# A minibinder against acyl carrier protein

Target, acyl carrier protein from an Omnitrophica bacterium: MVPDNLEFQLKEIISKVVEMEPEKILPDADFMNDLGIDSLKAIEITGAIEKAFRVVVPEEQIRNIRTLNQALALTKQLLEDKD

Starting binder, 93 residues: SSELERLIRDQLAEVGELRARFAGSSSEEARRDADDAEAAVRRLLDAVRRGDSAATLEARREEIFGAVVRLYRIDDSWIEYSAPLLRYLDAQQ

A model of the two together, with the target as the first chain:
């Protein structure tokens, strides 16, 4: 089941992992190129999403998590497939 | 560079120690993931020593990223063993 506030939950998760104010995580800002988030943090974000929503991100899609909007779209897809 | 080669050698040592820890108590899948990580790091070392193209080095980097993800899912403390190499590779982009 996809929560109505999924974007807020994802922003909070990402904010905590990267130690950044939620307001700086603009929906289409590229994690690495715009926000300076490195590969280690990207792996940690993925893991935090998996734990929070009890989903598994396919390895080939981890590189597609470059923005908040992309994380949102992927997480919605995974939650729908889980249901 | 000699810094990159040193980091790669350090990573090979770390993966070797992780493989040794898996030998007695880990699943077959965990052992394969550790073997794959070692192979990925060794392929990067070989490519650096040969002076392979930037595209080849990027492909080797992507293989290491995937290997680290698989190890992280088994035990999230392992990301620290890969941090120096990954940070160096990120800085080269």
């Amino acid at each position: 089941m996809v929560p109505d506030n999924l974007e807020f939950q994802l922003k909070e998760i990402i904010s905590k992992v990267v130690e950044m104010e939620p307001e700086k995580i603009l929906p289409d800002a590229d994690f690495m190129n715009d926000l300076g988030i490195d590969s280690l943090k990207a792996i940690e974000i993925t893991g935090a999403i998996e734990k929070a929503f009890r989903v598994v991100v396919p390895e080939e899609q981890i590189r597609n998590i470059r923005t908040l909007n992309q994380a949102l779209a992927l997480t919605k897809q995974l939650l729908e497939d889980k249901d | 560079s000699s810094e990159l080669e040193r980091l790669i050698r350090d990573q090979l040592a770390e993966v070797g120690e992780l493989r040794a820890r898996f030998a007695g108590s880990s699943s077959e899948e965990a052992r394969r993931d550790a073997d794959d990580a070692e192979a990925a790091v060794r392929r990067l070392l070989d490519a650096v020593r040969r002076g392979d193209s930037a595209a080849t080095l990027e492909a080797r980097r992507e293989e290491i990223f995937g290997a680290v993800v698989r190890l992280y899912r088994i035990d999230d403390s392992w990301i620290e063993y890969s941090a120096p190499l990954l940070r160096y590779l990120d800085a080269q982009q």

The target site is mostly helical. Nonpolar L40, I43 and I62 lie among polar S39 and T46, acidic D38, E44, E50 and E59, and basic R63 and R66. The binder faces it with helix 3 (including positions 61–73) and helix 4 (including 76–90).

All structures and binding effects here are computed, not measured. Each trial mutates the incumbent, the best design so far.

## Helix 3 and the target's nonpolar patch

Trial 1 is F65I/V69A. Binder F65 rests against target S39, I43, I62 and R63, and V69 against I43 and I62. Under these mutations, predicted affinity holds steady, and the starting design stays. I65 keeps only target S39 and I43, while A69 hardly reaches the surface, suggesting that the lost packing contributes little.

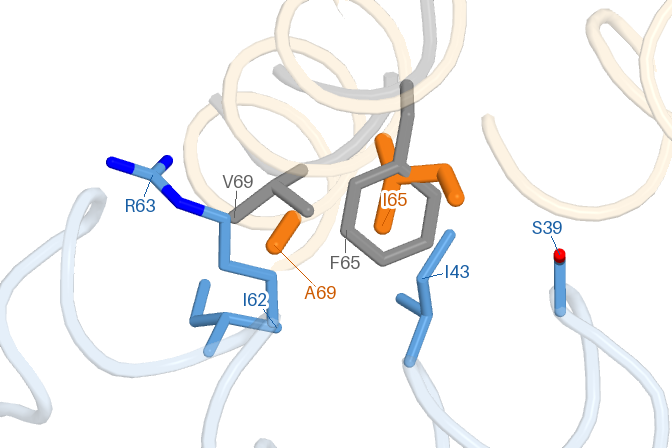
F65I/V69A beside target S39, I43, I62 and R63, with old side chains gray, new ones orange and target residues blue. Here and below, any dashes link polar atoms that lie close in one sampled model; the text follows the consensus of the predictions, so the two can differ.

Trial 2 is V68L/R70H. Binder V68 touches target I43, and R70 forms a salt bridge with target E59. Modelling suggests the pair may render the binder less potent than the incumbent. L68 still meets I43, but H70 hydrogen-bonds to target E50 and the V57 backbone, and binder A83 and R87 leave target L40. The lost bridge or the shifted pose could be responsible.

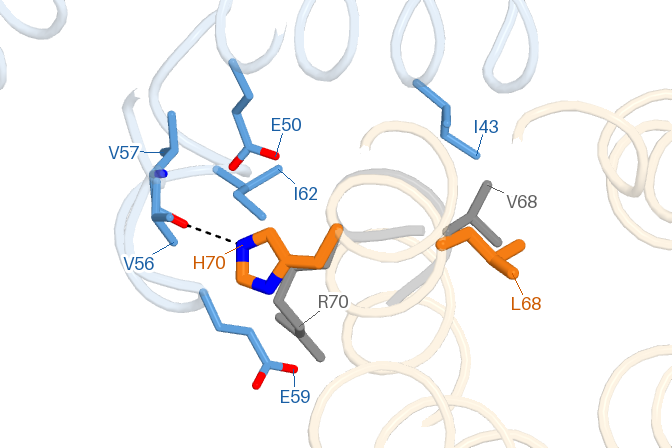
V68L/R70H near target I43, E50, V57 and E59, with the old binder overlaid on the new pose.

Trial 3 is E62L/F65W. Binder E62 pairs with target R63, which F65 also touches. The prediction: a worse binder. No reliable pose emerges, so contacts cannot explain the result, though leucine cannot form a salt bridge and tryptophan may be too bulky.

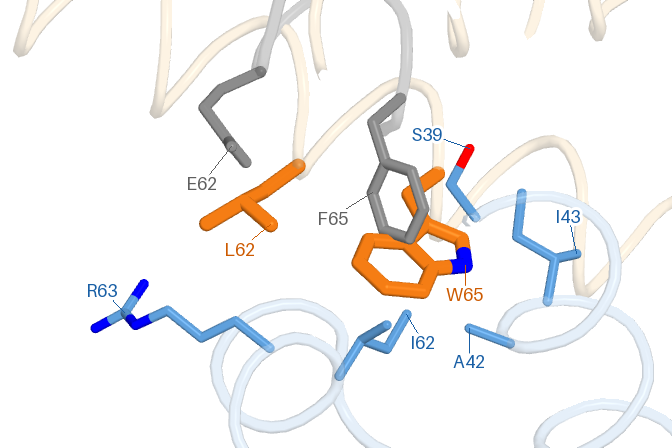
E62L/F65W with target S39, I43, I62 and R63.

## Helix 4, the polar rim and outlying positions

Trial 4 is A67M/D90S. Binder A67 grazes target E59, while D90 hydrogen-bonds to the side chain and backbone of target S39, near the like-charged D38. Carrying both mutations, the binder forms a predicted interaction matching the incumbent's, so neither is kept. M67 remains peripheral, and S90 retains the side-chain hydrogen bond. Reduced repulsion may offset the loss of the backbone bond and some nearby packing.

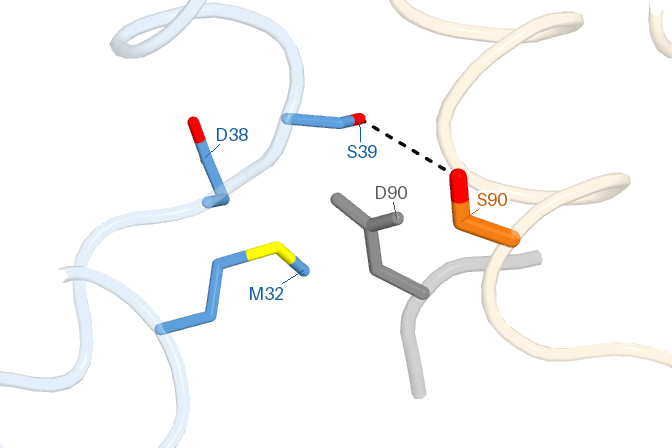
D90S with target M32, D38 and S39.

Trial 5 is R73E/I79S. Binder R73 forms a salt bridge with target E50 and a hydrogen bond to the V57 backbone; I79 lies against target L40 and I43. Relative to the incumbent, the pair makes the computed interaction far weaker. The pose is uncertain, but glutamate could repel E50, and serine offers little nonpolar surface.

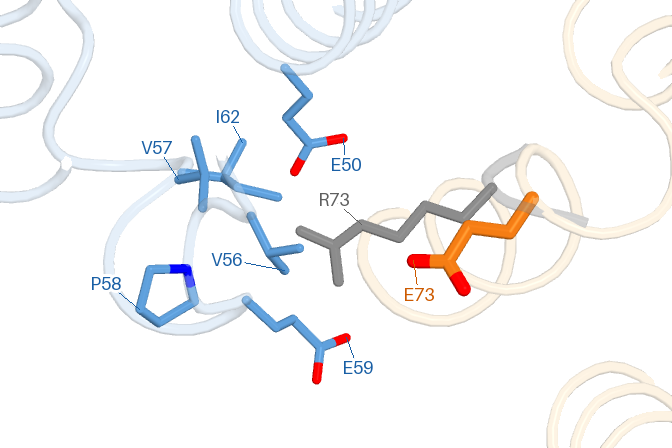
R73E near target E50, V57 and E59, with the variant overlaid on the earlier pose.

Trial 6 is A20E/Y81H, in binder helices 1 and 4, where neither original residue consistently touches the target. The mutations spare predicted affinity and are not kept. The new residues also lack steady contacts, probably explaining the tie.

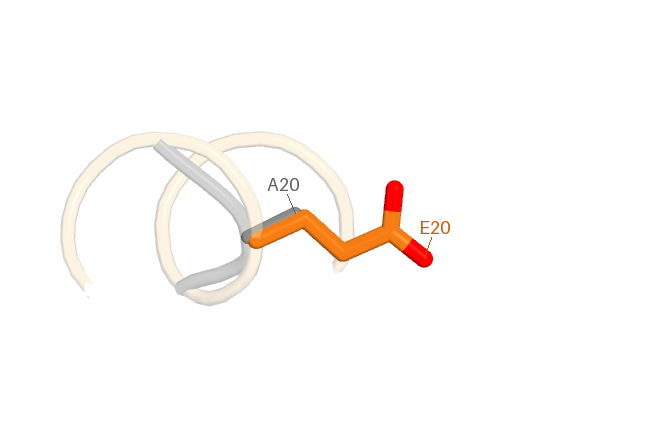
A20E, with no target residue close enough to draw.

## The center of the interface and its flanks

Trial 7 is F65L/V69F, at two binder positions that both contact target I43 and I62. Under this pair, predicted affinity rises sharply, and the variant becomes the incumbent. L65 keeps I43, while F69 spreads across target I43, T46, E50, E59 and I62. The ring plausibly fills space that valine leaves empty, though the smaller neighbor at 65 may also help.

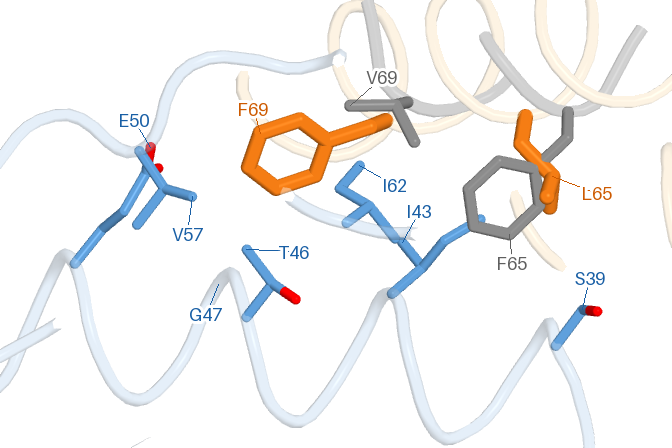
F65L/V69F with target S39, I43, T46, E50 and I62.

Trial 8 is E62D/D76P. Binder E62 bridges to target R63; D76, initially paired with target K51, now has no steady partner. The mutations are predicted to render the binder more potent, and both are carried forward. D62 keeps the bridge and adds packing against R63, while P76 makes no lasting contact. A snugger ion pair or a backbone stiffened by proline could account for the gain.

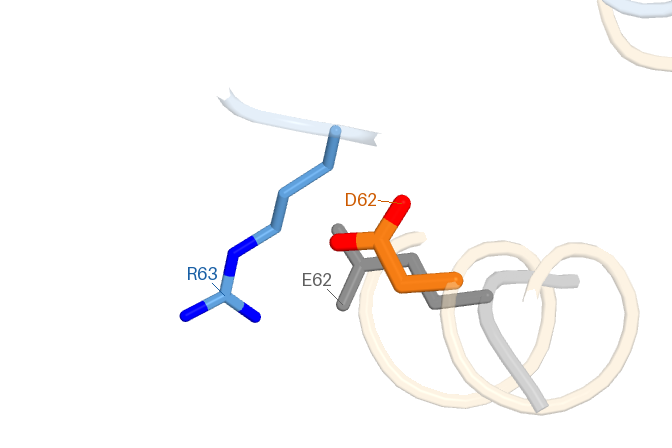
E62D beside target R63.

Trial 9 is F69Q/I79N. Binder F69 now covers target T46, E50, E59 and I62, and I79 covers L40 and I43. The computed result: a far worse binder. Q69 and N79 hydrogen-bond to the target backbone at V57 and L40, respectively, but give up packing on T46, E50 and I43. The polar bonds apparently fail to repay that loss.

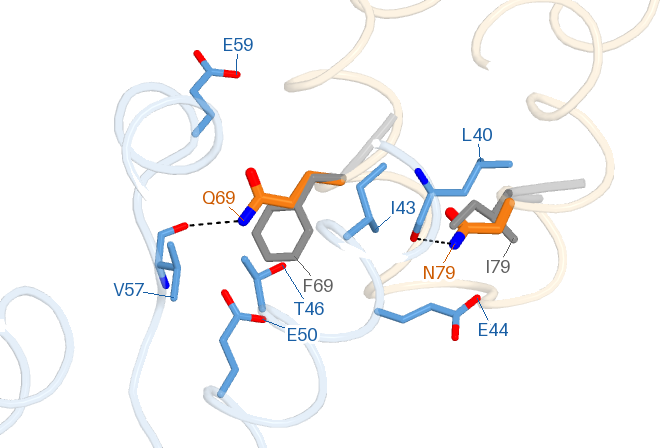
F69Q/I79N with target L40, I43, T46, E50 and V57.

Trial 10 is I79L/R87Q. Both original binder residues touch target L40, and I79 also meets I43. Carrying the pair, the binder is expected to bind about as strongly as the incumbent, which stays. Those contacts survive, and L79 adds target E44, suggesting that a similarly sized aliphatic residue serves equally well.

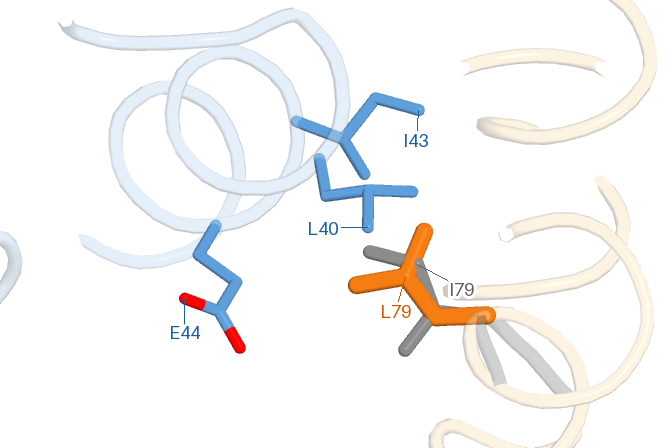
I79L with target L40, I43 and E44.

Trial 11 is F69V/D90N. It removes the binder's ring from target T46, E50, E59 and I62, and neutralizes D90, which touches target M32 and bonds to S39. Relative to the incumbent, this makes the modelled interaction far weaker, with no dependable pose. Since serine is tolerated at 90 in trial 4, losing the ring is the likelier cause.

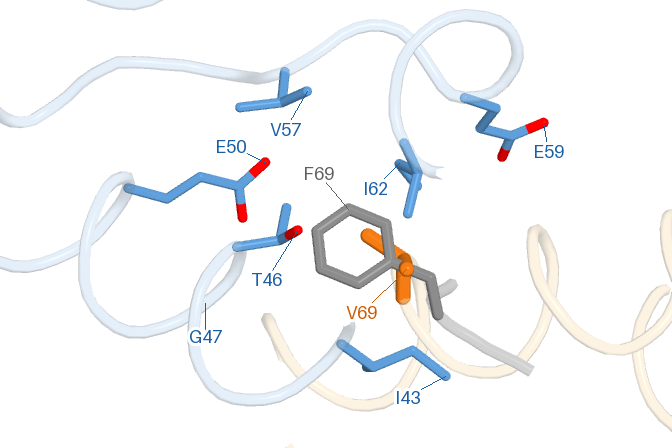
F69V with target T46, E50, E59 and I62.

Trial 12 is F69N/L86Y, replacing the same ring along with binder L86, which leans on target L40. The mutations severely compromise predicted affinity. The binder cannot be placed with confidence; small, polar asparagine probably substitutes poorly for phenylalanine, though tyrosine may contribute to the loss.

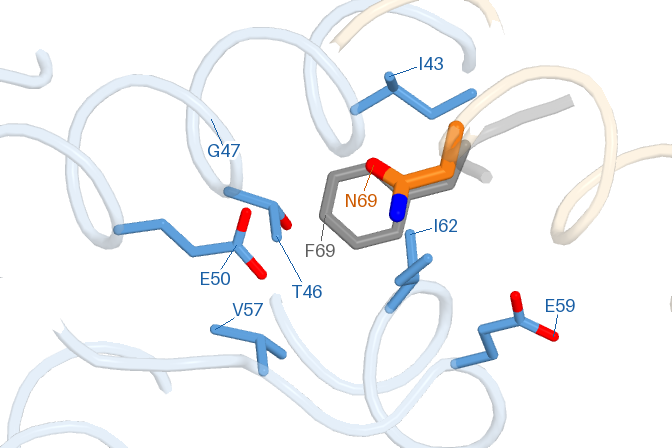
F69N with target T46, E50, E59 and I62.

Trial 13 is R73H/I79V. Binder R73 holds target E50 and the V57 backbone, while I79 spans target L40 and I43. Under these mutations, predicted affinity falls steeply. H73 manages only a hydrogen bond to E50, V79 loses I43, and binder D62 stops packing against target R63. Both replacements may be too short.

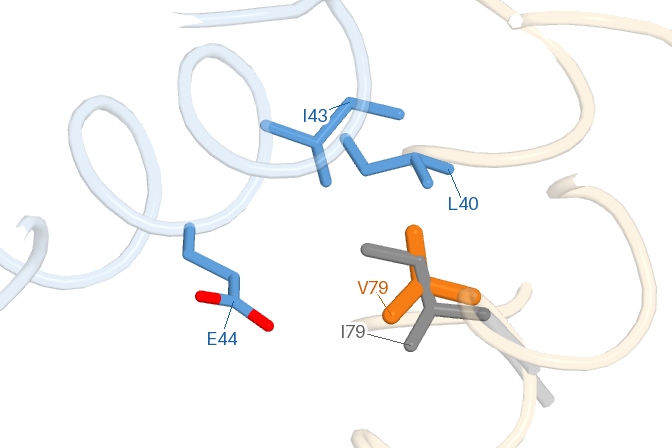
I79V with target L40, I43 and E44.

Trial 14 is F69W/I79P, altering the binder's ring over target T46 and I62 and its isoleucine over L40 and I43. The pair is expected to render the binder far less potent than the incumbent. W69 adds target I43 and G47, but P79 only brushes L40, and binder R73 loses its bond to target V57. Proline may distort helix 4, or the larger ring may displace its neighbors.

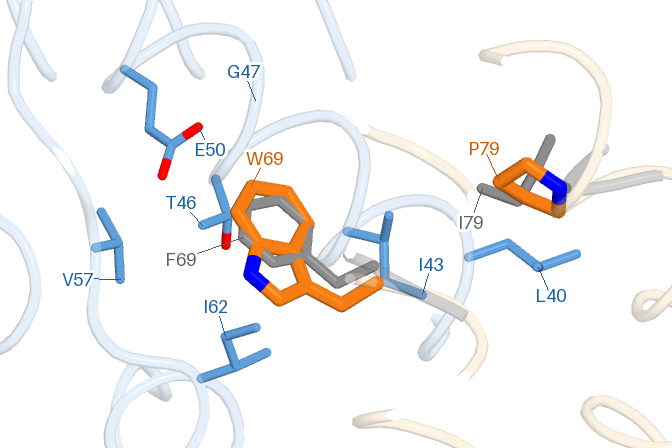
F69W/I79P with target L40, I43, T46, G47, V57 and I62.

## The charged edges

Trial 15 is R73N/D90L. Binder R73 engages target E50 and V57, and D90 engages target M32 and S39. The prediction: a much worse binder. No trustworthy pose is available, but removing polar anchors from both helices is a plausible cause.

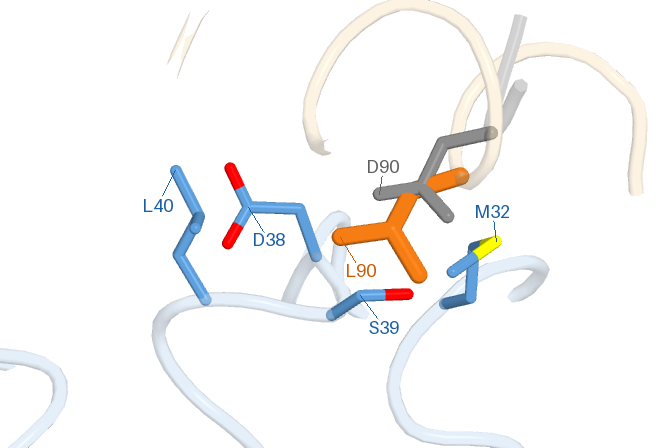
D90L near target M32, D38, S39 and L40, with the variant overlaid on the earlier pose.

Trial 16 is D62Y/R70K. Binder D62 and R70 form salt bridges with target R63 and E59, respectively. Carrying these mutations, the binder forms a stronger predicted interaction and becomes the incumbent. Y62 lies against target R63 and hydrogen-bonds to R66, K70 preserves the E59 bridge, and binder L65 and D90 gain packing on target S39. Tyrosine's reach to a second arginine may explain the gain, although it is not tested alone.

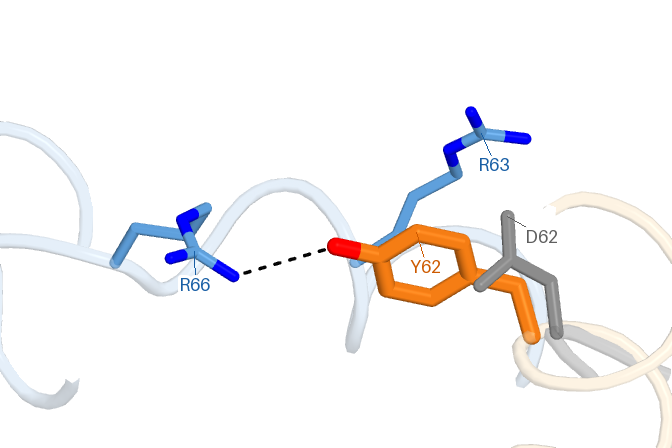
D62Y with target R63 and R66.

Trial 17 is K70R/R73K. Binder K70 pairs with target E59, and R73 with target E50 and the V57 backbone. The swap compromises predicted affinity and is dropped. Both salt bridges persist, but K73 lacks the backbone bond, and binder L65 loses target I62. Arginine's branched guanidinium group probably serves two partners more easily than lysine's single amine.

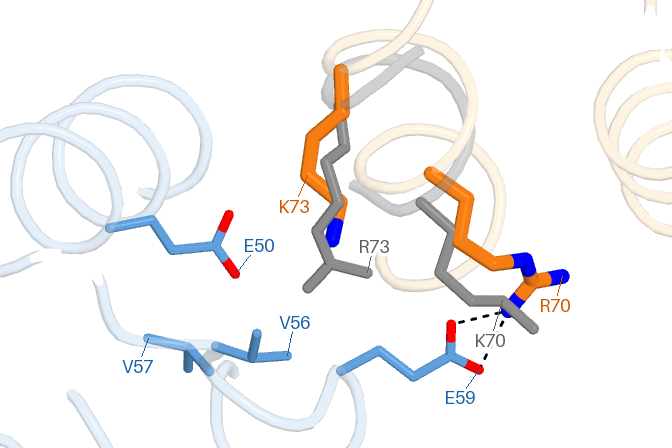
K70R/R73K with target E50, V56, V57 and E59.

## The whole interface

The best design comes from trial 16. It carries E62Y/F65L/V69F/R70K/D76P, has a confidently modelled interface, and is predicted to bind far better than the start.

Final binder: SSELERLIRDQLAEVGELRARFAGSSSEEARRDADDAEAAVRRLLDAVRRGDSAATLEARRYEILGAVFKLYRIDPSWIEYSAPLLRYLDAQQ

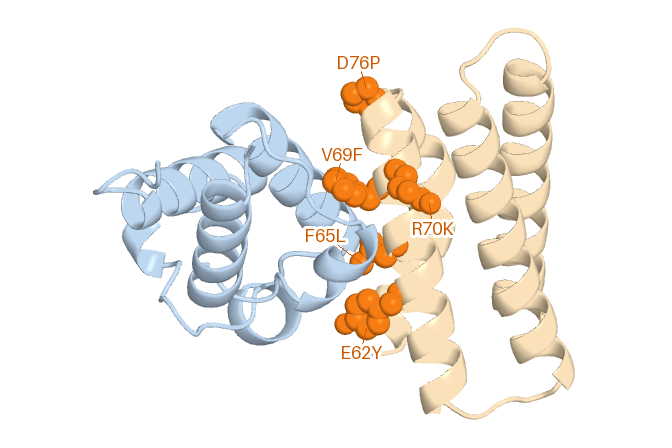
The final complex, with the target pale blue, the binder pale orange and side chains that differ from the start as orange spheres.

Because mutations come in pairs, preferences at single positions are inferences. The predictions favor a nonpolar center on the binder: phenylalanine at 69 over target T46 and I62, leucine beside it at 65, and isoleucine or leucine at 79 across target L40 and I43. Binder V68, Y72, A83, L86 and R87 complete the packing.

Around that center, they favor arginine at binder position 73 for target E50 and the V57 backbone, lysine or arginine at 70 for target E59, tyrosine at 62 for target R63 and R66, and aspartate or serine at 90 for target S39. They disfavor designs that replace R73, put small, polar or proline residues at 79, exchange F69 for something smaller or polar, or introduce tryptophan at 65 or 69.